The target is a bacterial AMP-activated protein kinase glycogen-binding domain-containing protein.

Target sequence: MSSCLLWDVLKDRYIPYEVVGKDPETGKLIVRFTFDRPSATTVHLAGQFNNWTAPPSQGTPGTDNVPIEMKKDPKTGYWTVEWKIKPGRWQYKYVIDGGVVWSEDQANPLKENDGFGGYNSVAILSE

Starting minibinder: QNAIPTPSQLKRMAKVLEMIKELYLELSHPYLKHLAPSLYNNYAEKAGTLSDEELDRYDEEIFEKIAKLRRMDEEFRRAQQ

The two are predicted to dock like this:
């Protein structure tokens, strides 16, 4: 029965990023990011939307330029965060274990050349 | 294509790789700092496959990228003062 393609469609999958709401006060989108890295001790989201702020930087409290810490779901092992981000096209990466590894989003096929020999993942955020 | 670098090419490559190592130590912004190892590894893998003329052009590209990362890092530092 099950072909490899059918099994792949039916197995538990996650959406790399998803607009899940809108902040009526600011007009920013509430965006859920999900990252599959069960072996990581910590994960942060960094991108153009927070000026790439990541550990060990603490950023500038009270601004958008702060580290975005993700939480690991112990049931799935997925790291998630919901964050408020203006609509737009944003480059991002995941920052693993305090910056030991910077990783593209393996579940997101959209990426851009970073100009230095690698790639950044891209999120297109619209209402 | 499968050319082995000459001793002269190895000396040139070592000099550029040292420049990238110095850049890594100098950069303070975490995003910029993480790009330097990528630049280092790509140079180390590619430069040894190039003719002298090709290496001249590639070294110039690397120098421009080093300069760009330094300027971006300076801009981040000034914005935080």
């Amino acid at each position: 029965m099950s072909s490899c393609l059918l099994w792949d469609v039916l197995k538990d999958r996650y959406i790399p990023y998803e607009v899940v709401g809108k902040d009526p006060e600011t007009g920013k989108l509430i965006v859920r990011f999900t990252f599959d890295r069960p072996s990581a001790t910590t994960v942060h989201l960094a991108g153009q939307f927070n000026n790439w702020t990541a550990p060990p930087s603490q950023g500038t409290p009270g601004t958008d330029n702060v580290p975005i810490e993700m939480k690991k779901d112990p049931k799935t092992g997925y790291w998630t965060v919901e964050w408020k981000i203006k609509p737009g096209r944003w480059q991002y990466k995941y920052v693993i274990d305090g910056g030991v590894v910077w990783s593209e989003d393996q579940a997101n096929p959209l990426k851009e050349n970073d100009g230095f020999g690698g790639y950044n993942s891209v999120a297109i955020l619209s209402e | 294509q499968n050319a082995i670098p000459t001793p002269s090419q190895l000396k040139r490559m070592a000099k550029v790789l040292e420049m990238i190592k110095e850049l890594y130590l100098e950069l303070s912004h975490p995003y910029l700092k993480h790009l330097a190892p990528s630049l280092y590894n790509n140079y180390a893998e590619k430069a040894g496959t190039l003719s002298d003329e090709e290496l001249d052009r590639y070294d110039e590209e690397i120098f421009e990228k080093i300069a760009k990362l330094r300027r971006m890092d300076e801009e981040f530092r000034r914005a935080q003062q």

All structures and binding effects described here come from prediction, not from measurement.

## Step 1: Positions 30, 38 and 69

The binder receives three replacements: proline 30 to glycine and serine 38 to alanine in helix 2, and leucine 69 to isoleucine in helix 3. Pro30 rests against target Ser57, Ser38 hydrogen-bonds to the backbone of target Phe116, and Leu69 packs against the same phenylalanine.

The variant ranks far worse than the parent, the best design so far, and is dropped. Gly30 only grazes target Trp102 and Ala38 hardly reaches Phe116, although Ile69 keeps its contact and binder Phe76 gains one with target Trp52. Losing both a rigid proline contact and a hydrogen bond may explain the fall, but the effects cannot be separated.

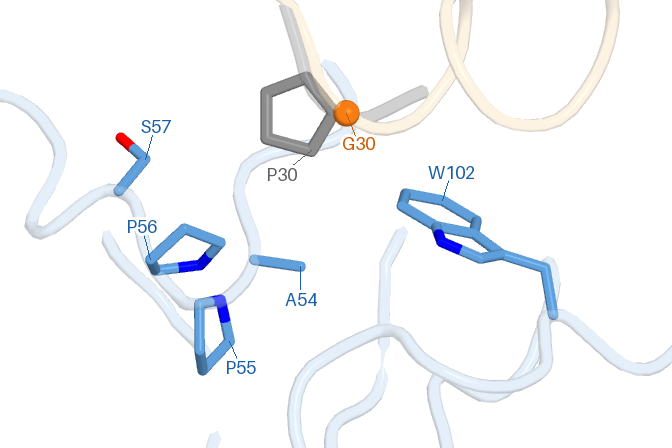
Proline 30 to glycine near target Ser57 and Trp102, with the old side chain gray, the new residue orange and target residues blue. Only one of the repeated predictions is pictured each time, with dashes for its possible hydrogen bonds; a bond that most other predictions lack is treated as absent in the text.

## Step 2: Positions 30, 68, 69 and 76

This step changes proline 30 to tryptophan, lysine 68 to threonine, leucine 69 to valine and phenylalanine 76 to asparagine. In the parent, Pro30 touches target Ser57, while from helix 3 Lys68 and Leu69 meet target Phe116 and Phe76 meets target Asn51.

Computed binding goes down sharply, and the parent stays. The variant cannot be placed reliably on the target, so its contacts are unknown. Crowding at position 30 and lost packing along helix 3 are both plausible causes.

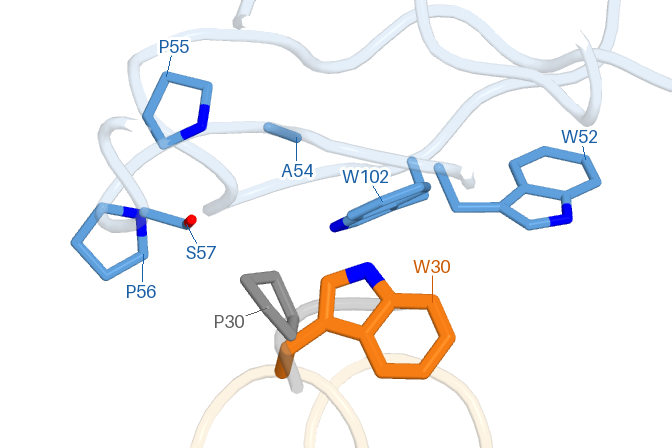
Proline 30 to tryptophan, laid onto the parent's pose, near target Trp52, Pro56, Ser57 and Trp102.

## Step 3: Position 21

The only replacement is lysine 21 to proline, in helix 1. Lys21 has no lasting contact with the target.

The change is predicted to be very damaging and is not kept. No dependable bound arrangement emerges. Proline lacks the backbone NH used in helical hydrogen bonds, so it may disturb the fold of this particular parent, though no contact confirms this.

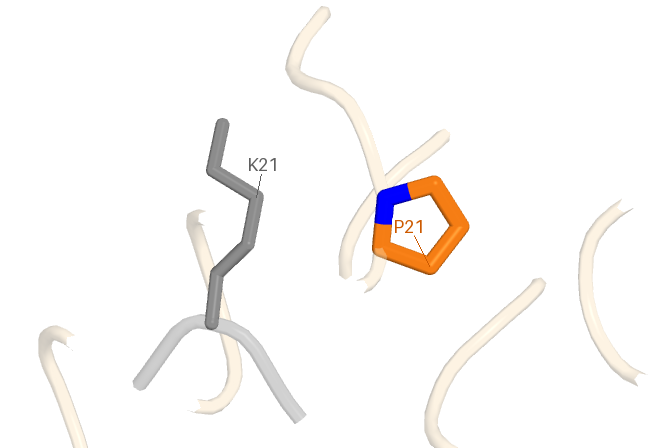
Lysine 21 to proline, laid onto the parent's pose, with no target residue close enough to draw.

## Step 4: Position 34

Next comes histidine 34 to tyrosine, in helix 2. His34 hydrogen-bonds to target Lys93 and lies against target Trp102, both strand residues.

This design ranks far worse, leaving the parent in place. Tyr34 packs against both residues but makes no hydrogen bond to the lysine. A neutral histidine ring has a nitrogen that can accept such a bond, and tyrosine's more distant hydroxyl is probably badly placed to substitute.

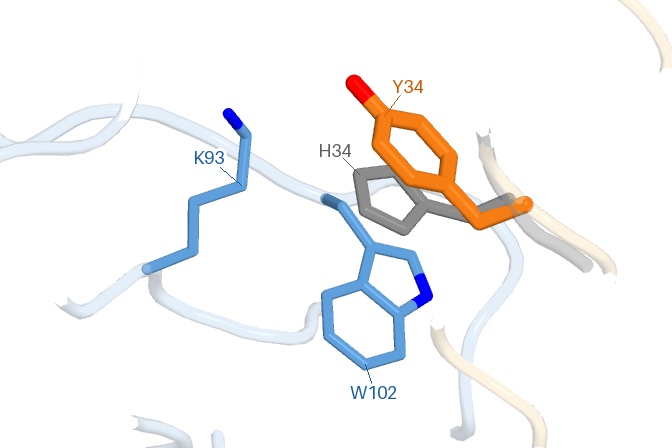
Histidine 34 to tyrosine beside target Lys93 and Trp102.

## Step 5: Positions 38, 65 and 76

The replacements are serine 38 to aspartate, lysine 65 to arginine and phenylalanine 76 to isoleucine. Ser38 bonds to the backbone of target Phe116. Lys65, in helix 3, packs against that residue and hydrogen-bonds to the backbone of target Gly115. Phe76 touches target Asn51.

Together they are predicted to be very harmful and are discarded. Arg65 preserves the lysine's contacts, but Asp38 puts a negative charge near target Asp114. Ile76 loses steady contact, and binder His29 loses its hydrogen bond to the Asn51 backbone. Charge repulsion and the losses at Asn51 may both contribute.

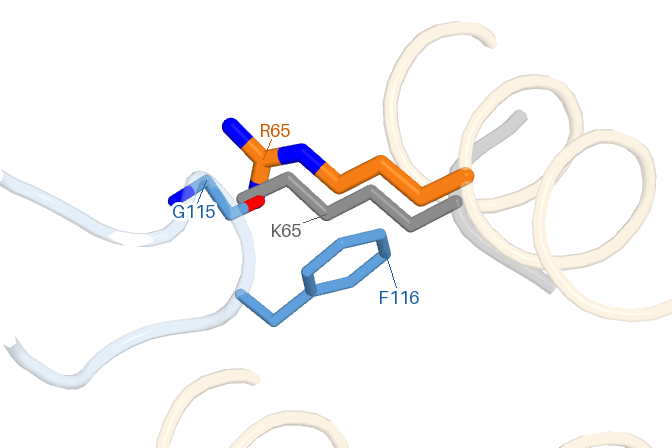
Lysine 65 to arginine beside target Gly115 and Phe116.

## Step 6: Position 37

Here the change is proline 37 to valine. Pro37 sits in helix 2 and makes no steady contact with the target.

Computed binding goes up, and this design becomes the parent. Val37 does not engage the target either, but three other binder residues gain packing: Leu35 with target Asp114, Met72 with target Phe116 and Phe76 with target Trp52. Removing a proline from within the helix probably lets the binding face settle more closely.

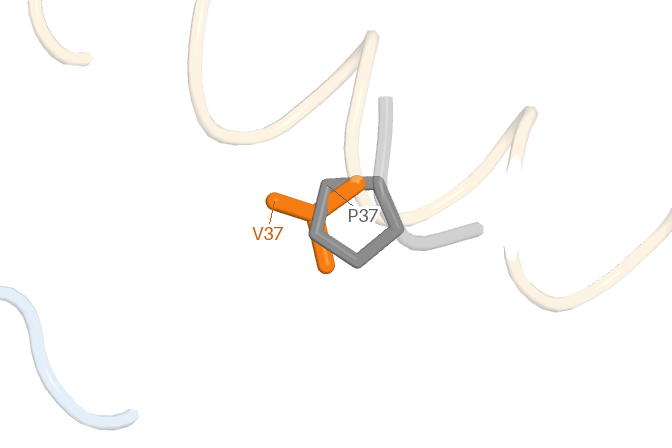
Proline 37 to valine, with no target residue near enough to show.

## Step 7: Positions 38, 51 and 68

This step combines serine 38 to threonine, serine 51 to aspartate and lysine 68 to arginine. In the current parent, Ser38 only brushes target Phe116, Lys68 packs against it, and Ser51 lies in a binder loop without target contact.

The combination ranks better, and all three replacements pass into the parent. Thr38 and binder Asn42 now pack against target Gly117, Arg68 stays on Phe116, and Asp51 remains out of contact. Binder Lys65 loses its bond to target Gly115. Threonine's extra methyl group may suit the close approach that a glycine allows, although its share of the gain is not isolated.

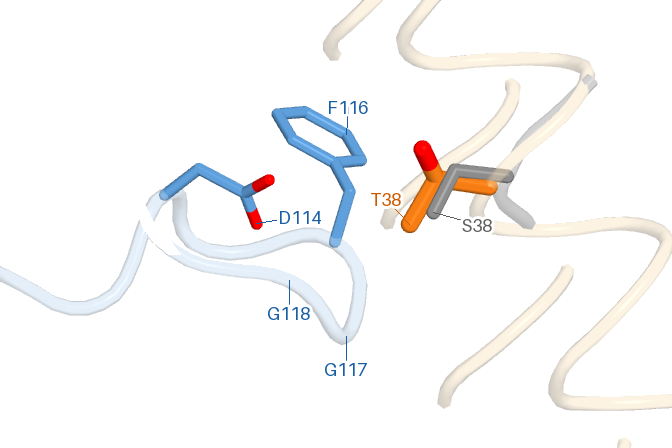
Serine 38 to threonine near target Asp114, Phe116, Gly117 and Gly118.

## Step 8: Position 59

The replacement is aspartate 59 to asparagine, at a helix 3 site that does not engage the target.

It is predicted to be harmless but brings no gain, so the parent is unchanged. Asn59 also makes no contact, suggesting that the negative charge here matters little.

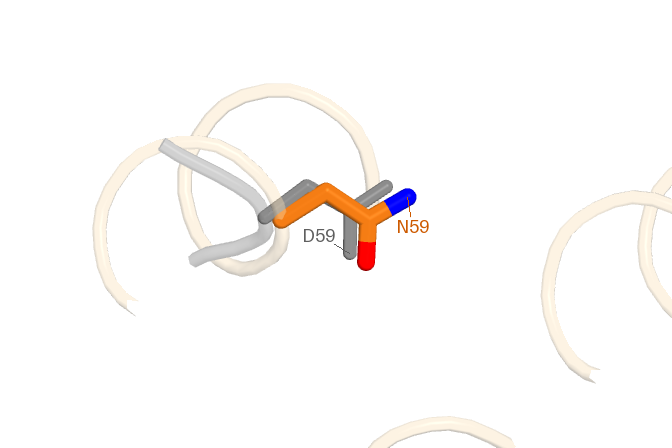
Aspartate 59 to asparagine, with no target residue in drawing range.

## Step 9: Positions 30, 31, 65 and 76

Four replacements come together: proline 30 to serine, tyrosine 31 to leucine, lysine 65 to leucine and phenylalanine 76 to isoleucine. Tyr31, in helix 2, packs against target Trp52 and Trp102 and hydrogen-bonds to target Asn120. Pro30, Lys65 and Phe76 touch target Ser57, Phe116 and Asn51, respectively.

Computed binding goes down steeply, and none is retained. Ser30 gains a hydrogen bond to Trp102 and Leu65 stays on Phe116. Leu31 reaches both tryptophans but has no hydroxyl for Asn120, and Ile76 makes no steady contact. Binder His29 also loses target Asn51 and Trp52, and binder His34 loses its bond to target Lys93. The likely cost is the disruption of this whole network.

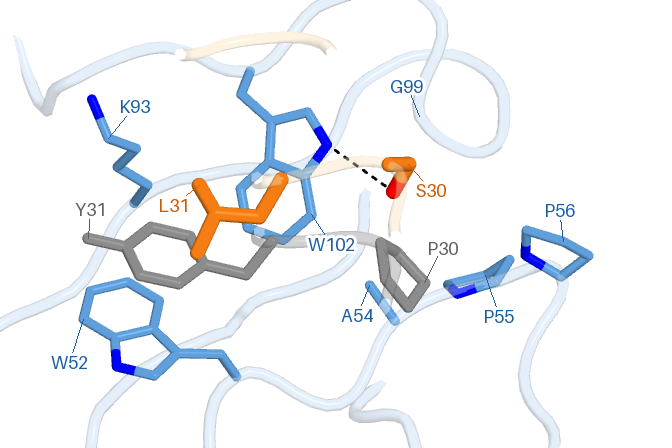
Tyrosine 31 to leucine and proline 30 to serine near target Trp52, Pro56, Lys93 and Trp102.

## Step 10: Position 34

The single change is histidine 34 to phenylalanine. The parent's histidine bonds to target Lys93 and rests on target Trp102.

The replacement is predicted to be strongly damaging, so His34 stays. Phe34 packs against both residues but has no polar side-chain atom to accept the hydrogen bond. As with tyrosine, aromatic packing alone appears insufficient.

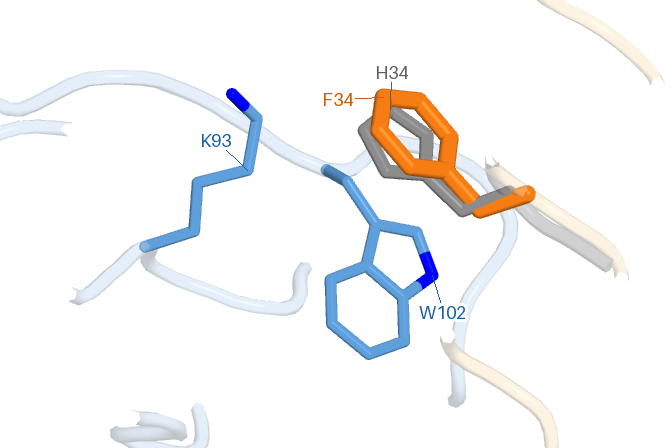
Histidine 34 to phenylalanine beside target Lys93 and Trp102.

## Step 11: Positions 19, 21 and 42

This variant changes methionine 19 to arginine, lysine 21 to proline and asparagine 42 to histidine. The first two sites are in helix 1, off the interface. Asn42, in helix 2, packs against target Gly117 and hydrogen-bonds to its backbone.

The design ranks about level with the parent, which is kept. Arg19 and Pro21 make no steady contact. His42 retains the packing without the hydrogen bond, and binder Leu39 gains contact with target Phe116, perhaps in compensation. Pro21 was very damaging in step 3, so its effect seems to depend on the surrounding sequence, for reasons the contacts leave unclear.

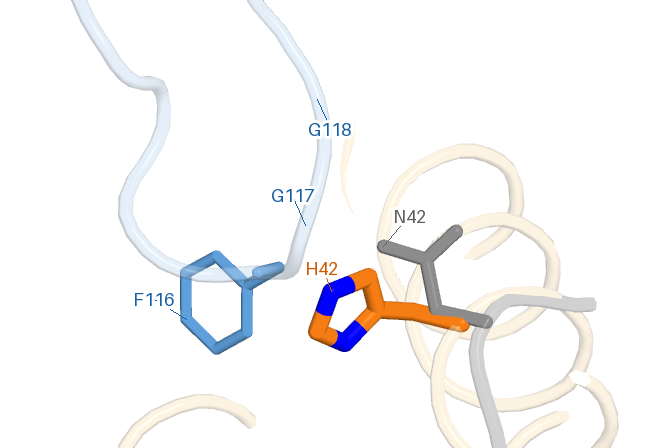
Asparagine 42 to histidine near target Phe116, Gly117 and Gly118.

## Step 12: Position 77

Late in helix 3, the replacement is arginine 77 to lysine. Arg77 has no regular partner on the target.

Computed binding is essentially unchanged, and the parent stands. Lys77 keeps the positive charge and likewise finds no partner, which probably explains why little changes.

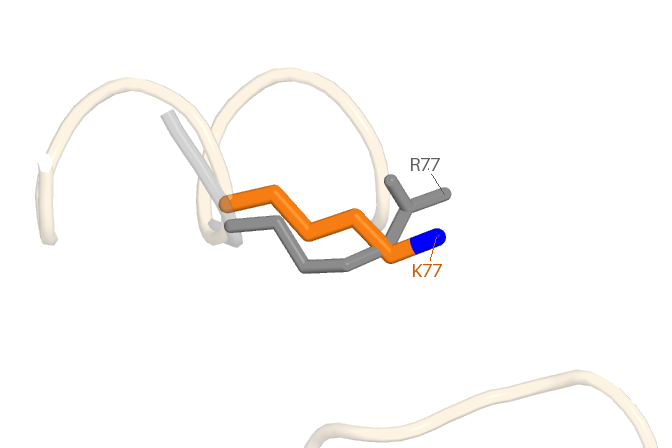
Arginine 77 to lysine, with no target residue close enough to appear.

## Step 13: Position 34

Histidine 34 to tyrosine is now tried in the parent carrying Val37, Thr38, Asp51 and Arg68. His34 still bonds to target Lys93 and touches target Trp102.

The variant ranks far worse and is set aside. Tyr34 again packs against both residues without the hydrogen bond. The same loss in two backgrounds, and with phenylalanine, strengthens the inference that this bond matters.

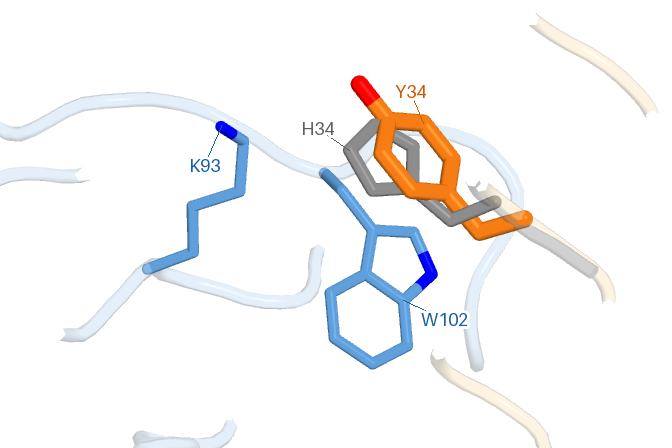
Histidine 34 to tyrosine, shown with target Lys93 and Trp102.

## Step 14: Position 79

Near the end of helix 3, the change is alanine 79 to leucine. Ala79 makes no persistent target contact.

Leucine is predicted to be tolerated, without benefit, and is not adopted. It forms no steady contact either, so its added hydrophobic surface apparently goes unused.

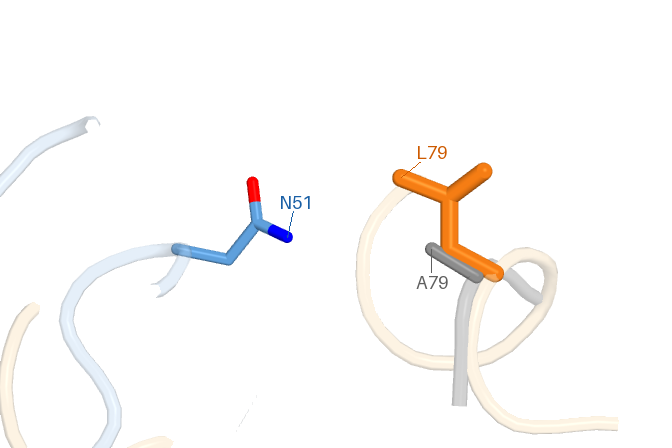
Alanine 79 to leucine, shown with target Asn51.

## Step 15: Positions 21, 42 and 62

The replacements are lysine 21 to proline, asparagine 42 to histidine and, in helix 3, isoleucine 62 to threonine. Of the old residues, only Asn42 engages the target, through packing and a hydrogen bond at Gly117.

Computed binding holds about steady, and the parent remains. Pro21 and Thr62 stay off the interface, and His42 keeps only the packing. Binder Leu39 gains a backbone-to-backbone hydrogen bond with target Phe116, which may offset the lost bond.

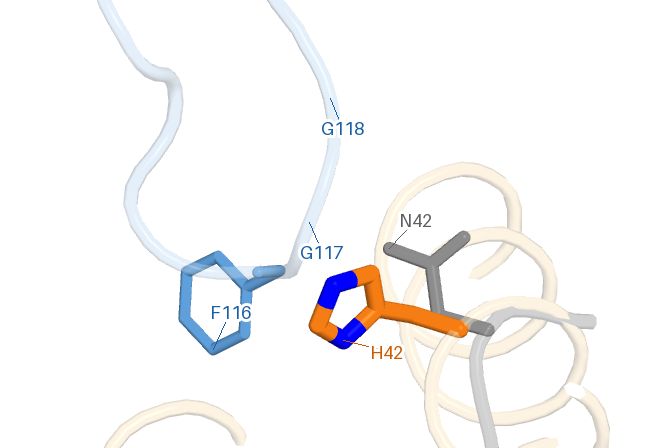
Asparagine 42 to histidine alongside target Phe116, Gly117 and Gly118.

## Step 16: Positions 30, 69 and 80

This step changes proline 30 to methionine, leucine 69 to phenylalanine and glutamine 80 to histidine. Pro30 touches target Ser57 and Leu69 touches target Phe116. Gln80, at the end of helix 3, hydrogen-bonds to target Thr60 in this parent.

The set is predicted to be harmful and is not carried forward. Met30 shifts to target Pro56 and Phe69 stays on Phe116, while His80 only skims target Asn51, Thr53, Thr60 and Asn65. The lost hydrogen bond, the missing proline or the extra bulk at position 69 could each contribute.

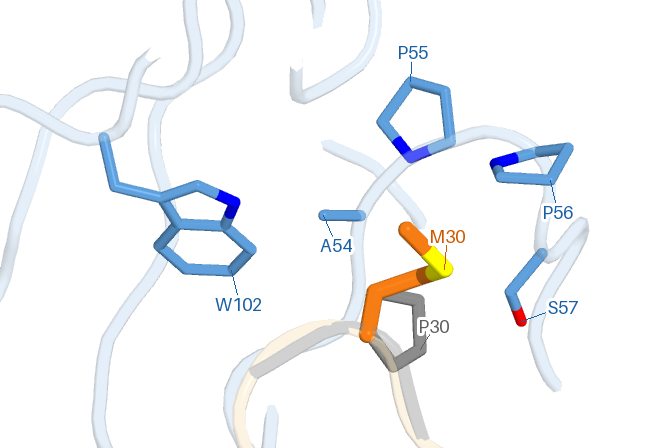
Proline 30 to methionine near target Pro55, Pro56, Ser57 and Trp102.

## Step 17: Positions 23, 42, 58 and 66

The variant combines leucine 23 to valine in helix 1, asparagine 42 to histidine in helix 2, and tyrosine 58 to phenylalanine and isoleucine 66 to methionine in helix 3. Among the old residues, only Asn42 has a steady partner, target Gly117.

This combination is predicted to be advantageous and becomes the parent. His42 packs against Gly117, binder Leu39 gains packing with target Phe116, and binder Lys65 recovers its bond to the backbone of target Gly115. Val23, Phe58 and Met66 make no steady target contact. Since His42 brought no net gain in steps 11 and 15, these three may help indirectly by adjusting how the helices sit, though no single replacement can be credited.

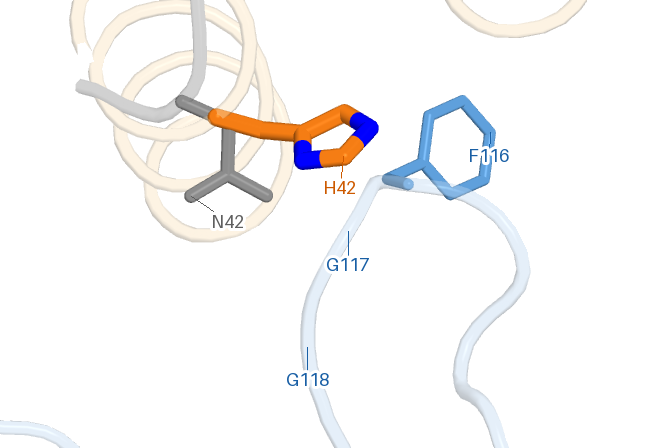
Asparagine 42 to histidine next to target Phe116, Gly117 and Gly118.

## What the target wants from a binder

The design from step 17 is the best overall. It ranks far better than the start and has a confidently predicted interface. It carries Val23, Val37, Thr38, His42, Asp51, Phe58, Met66 and Arg68.

Final sequence: QNAIPTPSQLKRMAKVLEMIKEVYLELSHPYLKHLAVTLYNHYAEKAGTLDDEELDRFDEEIFEKMARLRRMDEEFRRAQQ

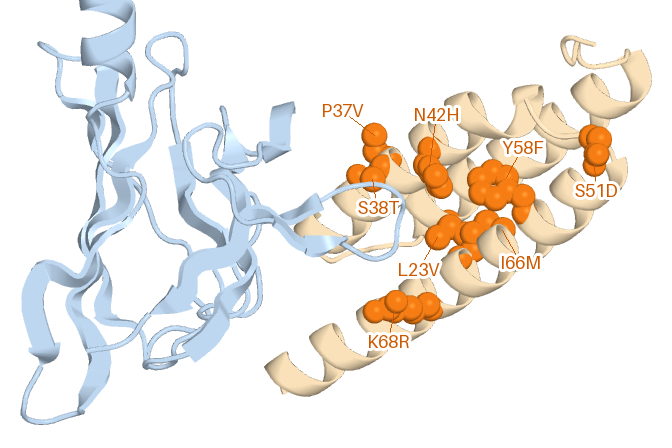
The final complex, with the target pale blue, the binder pale orange and side chains that differ from the start as orange spheres.

The predictions favor a binder that covers two patches. Around target Trp52 and Trp102, they favor rings that both pack and hydrogen-bond: binder His29 bonds to the backbone of target Asn51, Tyr31 to target Asn120 and His34 to target Lys93. The evidence is clearest for His34, the only one of these replaced alone. Binder Pro30 fits against target Pro55, Pro56 and Ser57, and binder Phe76 covers Asn51. Every variant lacking Pro30 or Phe76 ranks worse, though always with other replacements present.

At the target loop from Asp114 to Gly117, the predictions favor surrounding Phe116 with the binder's hydrophobic Leu35, Leu39, Leu69 and Met72 and the long side chains of Lys65 and Arg68. Binder Thr38 and His42 lie against Gly117, with asparagine also serving at position 42. Valine is preferred to proline at binder position 37, even without direct contact.

The changes to avoid are tyrosine or phenylalanine at binder position 34 and, less certainly, a negative charge at 38 or smaller side chains at 31 and 76. Proline at 21 is a risk, predicted to be tolerated in some sequences and very damaging in another.